Changing a nanobody against immunity protein 53

The target is immunity protein 53 of a polymorphic toxin system from Streptosporangiaceae, possibly one domain of it: MPVPPKQLKSLVEDEVDSHAYKHWPQLGEVTVRWRGSYGYLTGHWDDDEDDTGFPLARIEYLGSPEMWTFAIYQPSSDSYQESVLLNGRPVGTPNEALDCACTIHLAQTDDHTR

Starting nanobody, numbered sequentially along the chain: QVQLVESGGGLVQAGGSLRLSCAASGRTSSARGYGWFRQAPGKEREFVAAIRRFSRRQYYADSVKGRFTISRDNAKNTVYLQMNSLKPEDTAVYYCAAGRMRRLGGEVEFTDQYWGQGTQVTVSS

Here is the predicted structure of the unmutated complex.
């Protein structure tokens, strides 16, 4: 599998955090950790003093900046499960993966249930 | 909500060093990043350096790269700017900023931001 170039990794990191700023304001930051073709998206709670964060999703680079697979983080098994995006497609952009993961995970972390 | 107090400014000769501090208080956990800006007489305020809260990723203006270092002590809620190899062109009032941070076209911008009072740095030749 192709490995994303360093320049693309940096752009993705900036893009997903900027997207989270606009659409997921309860998050303090979204960060990405890279391993081969994989990017691991981690959310960090706004107003939370814990710096470790919450795993959101894994994305896999397919050789084009707009083509990534999506796997949702499963807390019960501490693993990633390949899935489809909100539009039903199995491949999309890192921001589409972020939206899917946040829709799923942030609904379970509503402030009144903490 | 967030209060920022800068310190550490002063008069220094060219080639010298200074370390600025910015003590943050109040609702500091809501800030996504911290930064330093500076304003010389008759000029617009310009970006100097910034650091993201969680990733600790650092950003620098081209004019200060390799000479200035931004850092943060989370336990003390304090942001530092280590300024080395100072030049007369670095003379300015330095302002600490905290807020929601983003990059746009290689530029660093803050929104929903708070500013300190500023601290004077004067570099003589």
């Amino acid at each position: 599998m192709p490995v994303p170039p360093k320049q693309l990794k940096s752009l993705v990191e900036d893009e997903v955090d900027s997207h989270a700023y606009k659409h997921w304001p309860q998050l303090g930051e979204v960060t990405v950790r890279w391993r081969g073709s994989y990017g691991y998206l981690t959310g960090h709670w706004d107003d939370d003093e814990d710096d470790t964060g919450f795993p959101l999703a894994r994305i896999e680079y397919l050789g084009s900046p707009e083509m990534w697979t999506f796997a949702i983080y499963q807390p019960s098994s501490d693993s990633y499960q390949e899935s489809v995006l909100l539009n039903g497609r199995p491949v999309g952009t890192p921001n589409e993966a972020l939206d899917c993961a946040c829709t799923i995970h942030l609904a379970q972390t509503d402030d009144h249930t903490r | 909500q967030v209060q920022l107090v800068e310190s550490g400014g002063g008069l220094v000769q060219a080639g010298g060093s200074l370390r600025l501090s910015c003590a943050a208080s109040g609702r500091t956990s809501s800030a996504r990043g911290y930064g330093w800006f500076r304003q010389a007489p008759g000029k617009e305020r310009e970006f100097v350096a910034a650091i993201r809260r969680f990733s600790r990723r650092q950003y620098y203006a081209d004019s200060v790269k390799g000479r200035f270092t931004i850092s943060r002590d989370n336990a003390k809620n304090t942001v530092y700017l280590q300024m080395n190899s100072l030049k007369p062109e670095d003379t300015a009032v330095y302002y600490c900023a905290a807020g929601r941070m983003r990059r746009l076209g290689g530029e660093v911008e803050f929104t929903d931001q708070y500013w300190g009072q500023g601290t004077q740095v004067t570099v003589s030749s």

All structures and changes in binding described here are computed predictions, not measurements.

Variant 1. What does R52N, in the binder's CDR2, do to the starting design? Prediction: The variant ranks worse. It trades a long, positive side chain for a short, neutral one, but neither design settles into a reliable pose, so contacts cannot explain the result. The start remains the parent, meaning the best design so far.

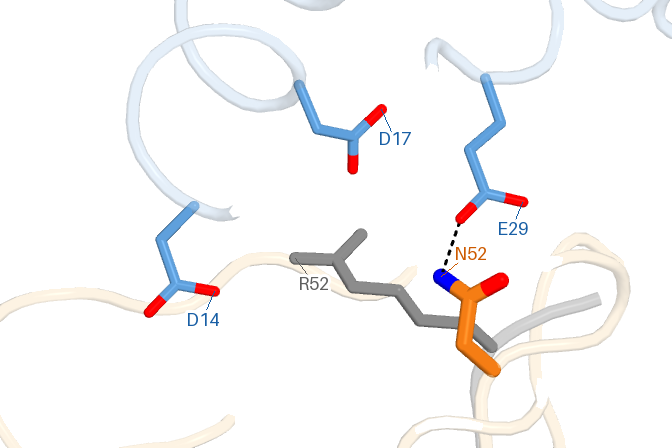
R52N near target Asp14, Asp17 and Glu29, with the old side chain in gray, the new one in orange and target residues in blue. The close-ups each come from a single predicted structure, whose polar contacts are dashed; a bond that most other predictions lack is treated as absent in the text.

Variant 2. How does S29T in CDR1 compare with the parent? Prediction: Predicted binding is essentially unchanged. Threonine keeps the hydroxyl and adds a methyl group, and the binder's placement stays uncertain. The change is not kept.

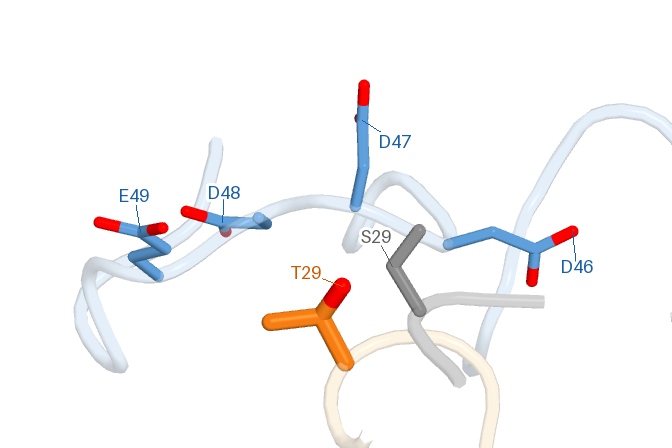
S29T near target Asp46, Asp47, Asp48 and Glu49.

Variant 3. What follows from R32Y+L104E, in CDR1 and CDR3 respectively? Prediction: This variant is superior by the score. A well-defined pose now appears, with binder Tyr32 lying against target Gly28, Trp45 and Asp46 and hydrogen-bonding to the Asp46 backbone. Binder Glu104 makes no lasting contact. Tyrosine's ring and hydroxyl plausibly suit this spot, but neither change is tested alone, so neither can take the credit. Both are carried forward.

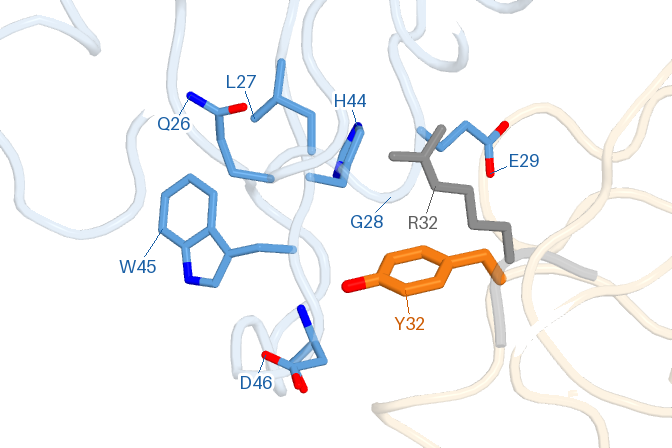
R32Y near target Gly28, Trp45 and Asp46.

Variant 4. How does Y59T+R102H, in CDR2 and CDR3, fare? Prediction: It ranks about level with the parent. The shorter Thr59 loses tyrosine's hydrogen bond to target Asp14, and binder Arg57 loses one to target Ser10. His102 rests against target Tyr21, as arginine does. The lost bonds may matter little, or the changes may offset each other. Neither is kept.

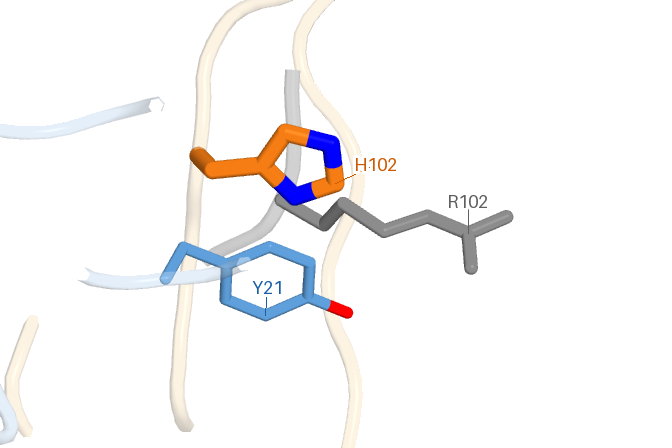
R102H beside target Tyr21.

Variant 5. What is the effect of F54R in CDR2? Prediction: The variant is expected to be a much weaker binder. The parent's Phe54 sits against target Glu29, His44 and Asp51, and its backbone hydrogen-bonds to Glu29. With arginine, no dependable pose remains. Despite the nearby acids, the site seems to favor a ring over a long, charged chain. Phe54 stays.

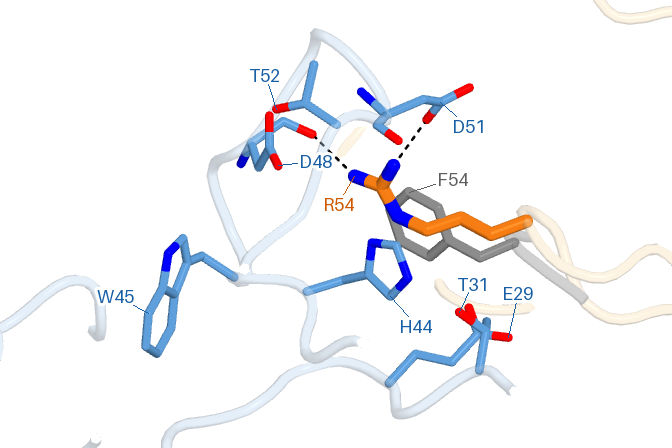
F54R near target Glu29, His44 and Asp51.

Variant 6. What happens with S29R in CDR1? Prediction: Predicted binding is improved. Serine's hydrogen bond to the backbone of target Asp46 gives way to arginine lying along Asp46 and Glu49. A long, positive side chain probably complements this acidic target loop. The variant becomes the parent.

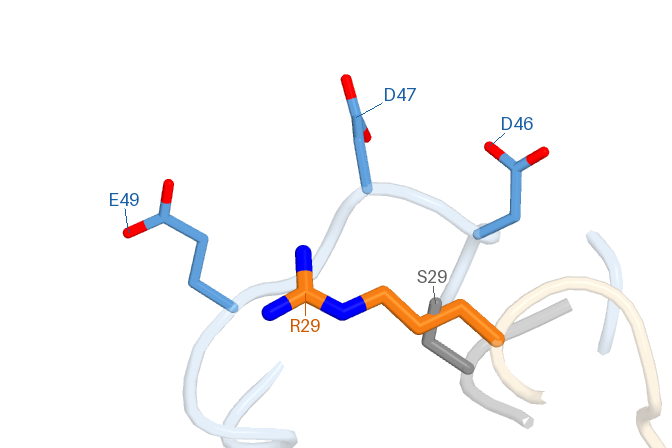
S29R near target Asp46, Asp47 and Glu49.

Variant 7. Where does R27P, also in CDR1, rank? Prediction: It is on a par with the parent. Proline gives up arginine's salt bridge to target Asp46, and binder Arg29 loses contact with target Glu49. Meanwhile, binder Arg52 gains a salt bridge to target Glu29 and a hydrogen bond to the target's Gly28 backbone. These shifts may cancel out. Arg27 stays.

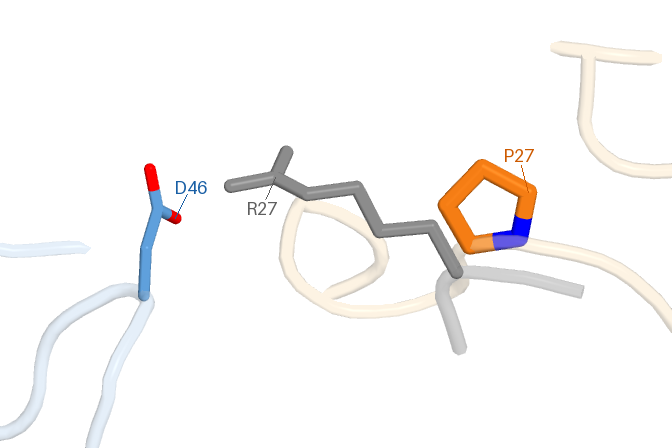
R27P near target Asp46.

Variant 8. What does R57K in CDR2 do? Prediction: The variant is expected to be a stronger binder. Both side chains form salt bridges with Glu13 and Asp14 on a target helix. Where arginine rests against target Ser10 and Glu13, lysine hydrogen-bonds to both the side chain and backbone of Ser10. Its compact charged tip may fit better here. Lys57 is carried forward.

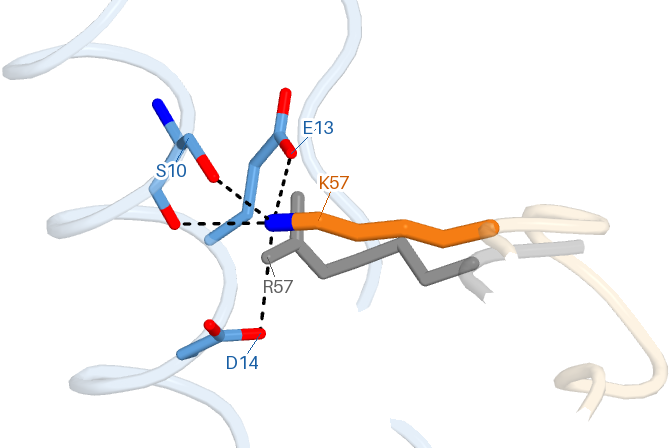
R57K near target Ser10, Glu13 and Asp14.

Variant 9. How does R29Y in CDR1 compare? Prediction: It is inferior by the score. In this parent, Arg29 only grazes target Asp46 and Glu49. Tyrosine lies against Asp46 alone, and binder Arg100 loses contact with target Pro25. Positive charge near the acidic loop may count for more than close contact. Arg29 stays.

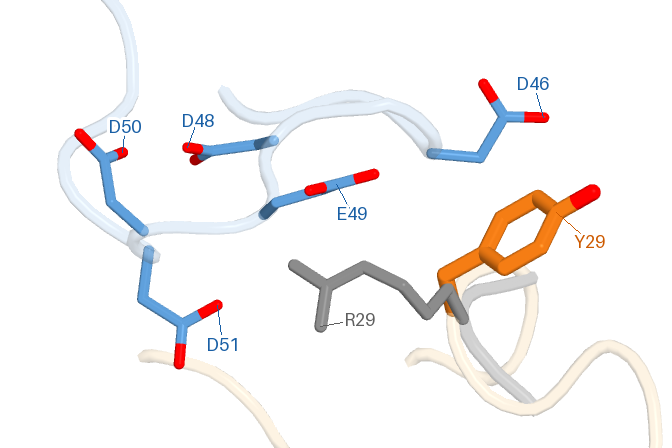
R29Y near target Asp46, Asp48, Glu49 and Asp51.

Variant 10. What comes of Y32W in CDR1? Prediction: Predicted binding is reduced. Tryptophan keeps the contacts with target Gly28, Trp45 and Asp46 and adds His44, but lacks tyrosine's hydrogen bond to the Asp46 backbone. The extra surface apparently does not make up for that bond, so Tyr32 is retained.

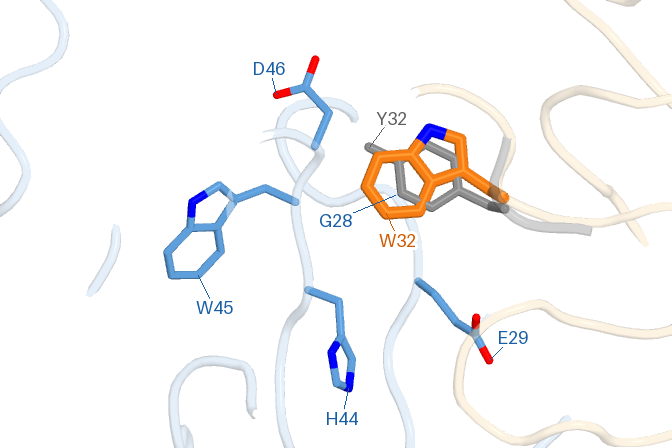
Y32W near target Gly28, His44, Trp45 and Asp46.

Variant 11. What is the result of R53D in CDR2? Prediction: The variant ranks far worse. The parent's Arg53 forms a salt bridge with target Asp51, whereas with aspartate the pose becomes uncertain. Reversing the charge probably turns attraction into repulsion. The parent stands.

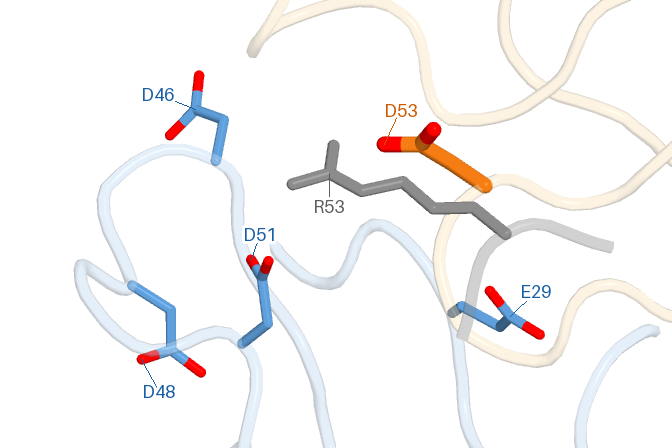
R53D near target Glu29, Asp46, Asp48 and Asp51.

Variant 12. How does S55R+Y59W, both in CDR2, perform? Prediction: It is far inferior by the score. In the parent, Ser55 hydrogen-bonds to target Glu29 through both backbone and side chain, while Tyr59 touches and hydrogen-bonds to target Asp14. The variant has no reliable pose. Both replacements are bulkier, but this pairing cannot separate their effects. Neither is kept.

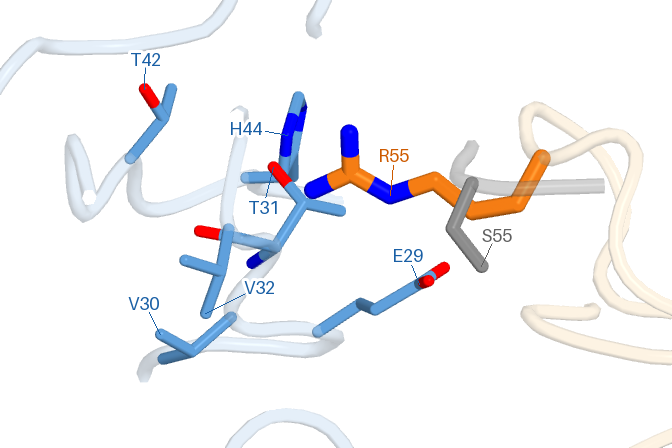
S55R near target Glu29, Thr31 and His44, with the variant overlaid on the parent's pose.

Variant 13. What does S55T do to the parent? Prediction: Predicted binding is sharply reduced. Threonine retains a hydroxyl, yet the pose in which serine bonds to target Glu29 is no longer clearly predicted. There may be no room for even one added methyl group against this target strand. Ser55 stays.

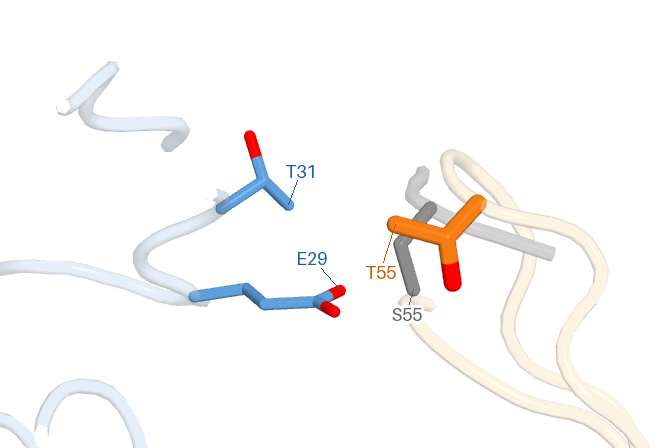
S55T near target Glu29 and Thr31.

Variant 14. How does F54H in CDR2 rank? Prediction: It ranks about the same. Histidine preserves the backbone hydrogen bond to target Glu29 and the contacts with Glu29 and His44, while giving up phenylalanine's contacts with Asp48 and Asp51. A smaller flat ring seems sufficient. With no clear gain, the parent keeps Phe54.

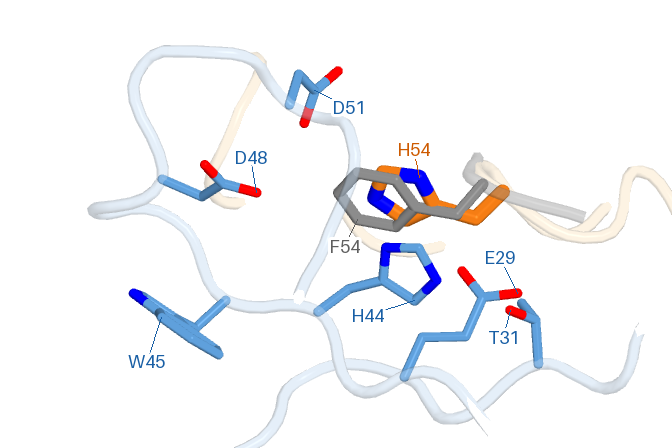
F54H near target Glu29, His44, Asp48 and Asp51.

Variant 15. What happens with S55R on its own? Prediction: A much weaker binder is expected. Serine's hydrogen bonds to target Glu29 give way to an uncertain pose, so this change is damaging even without Y59W. As with threonine, crowding is a likely cause. The change is dropped.

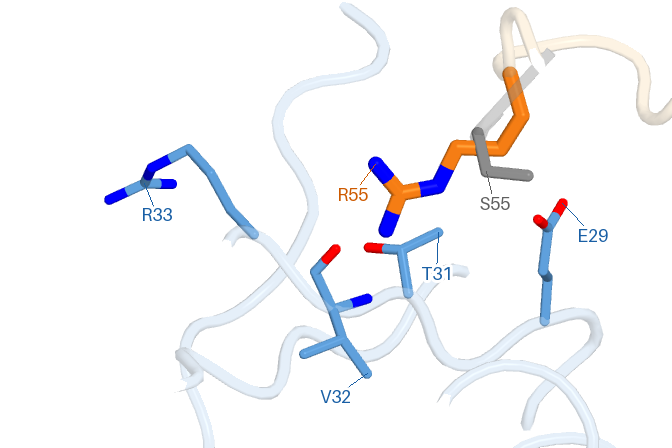
S55R near target Glu29, Thr31 and Arg33, with the variant overlaid on the parent's pose.

Variant 16. What follows from F54K in CDR2? Prediction: The variant ranks much worse. Lysine touches target His44 and Asp51, forming a salt bridge with Asp51 and a hydrogen bond to its backbone. However, binder positions 54 and 55 both lose their backbone hydrogen bonds to target Glu29. That anchoring, which both ring side chains preserve, appears to outweigh a new charge pair. Phe54 stays.

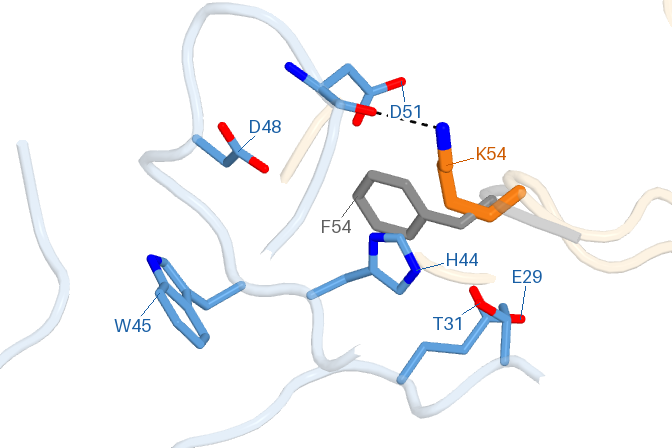
F54K near target Glu29, His44 and Asp51.

Variant 17. What is the effect of R103V in CDR3? Prediction: Predicted binding is greatly improved. Valine still touches target Asp14, but gives up arginine's salt bridge to it and a backbone hydrogen bond to target Ser18. Binder Arg100 leaves target Pro25, gaining a salt bridge to Asp17 and hydrogen bonds to the backbones of Asp17 and Gly28. The smaller residue may let CDR3 settle more favorably. Val103 is kept.

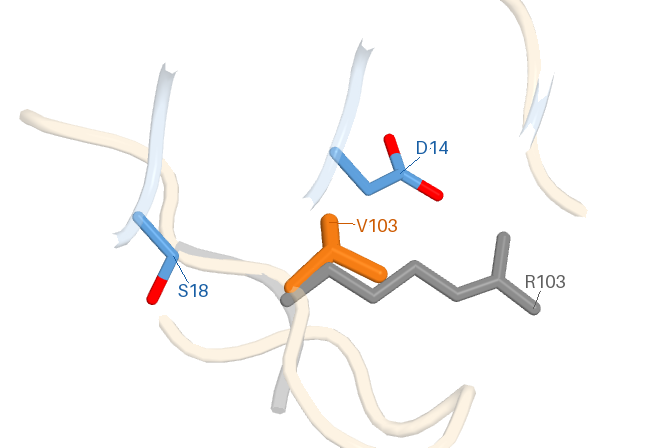
R103V near target Asp14 and Ser18.

The best design overall carries S29R+R32Y+R57K+R103V+L104E, ranks far better than the start and has a confidently predicted interface: QVQLVESGGGLVQAGGSLRLSCAASGRTRSAYGYGWFRQAPGKEREFVAAIRRFSRKQYYADSVKGRFTISRDNAKNTVYLQMNSLKPEDTAVYYCAAGRMRVEGGEVEFTDQYWGQGTQVTVSS

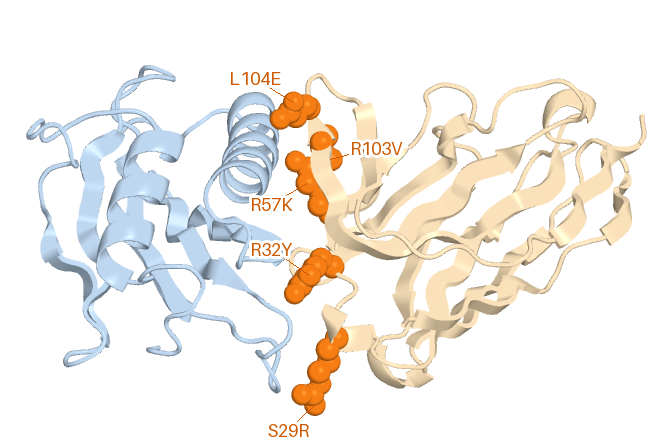
The whole final complex, with the target in pale blue, the binder in pale orange and side chains that differ from the start as orange spheres.

What does this target want from a binder? The predictions favor well-placed positive charges facing its acidic surface. Binder Lys57 pairs with target Glu13 and Asp14, Arg52 with Asp14 and Asp17, Arg100 with Asp17, Arg53 with Asp51, and Arg29 with Glu49.

They also favor close fit around target Gly28 and Glu29. The binder does best with tyrosine at 32, bonding to the target's Asp46 backbone, a flat ring such as phenylalanine or histidine at 54, and a small serine at 55. In CDR3, compact valine is preferred to arginine at 103. Binder Tyr59 bonds to target Asp14, Glu104 pairs with target Lys22, and Arg102 and Thr111 touch target Tyr21, though none of these is tested alone.

The predictions argue against tyrosine at binder position 29, tryptophan at 32, asparagine at 52, negative charge at 53, long positive chains at 54 and larger residues at 55. Above all, they discourage adding a salt bridge at the cost of the backbone hydrogen bonds that hold CDR2 to target Glu29.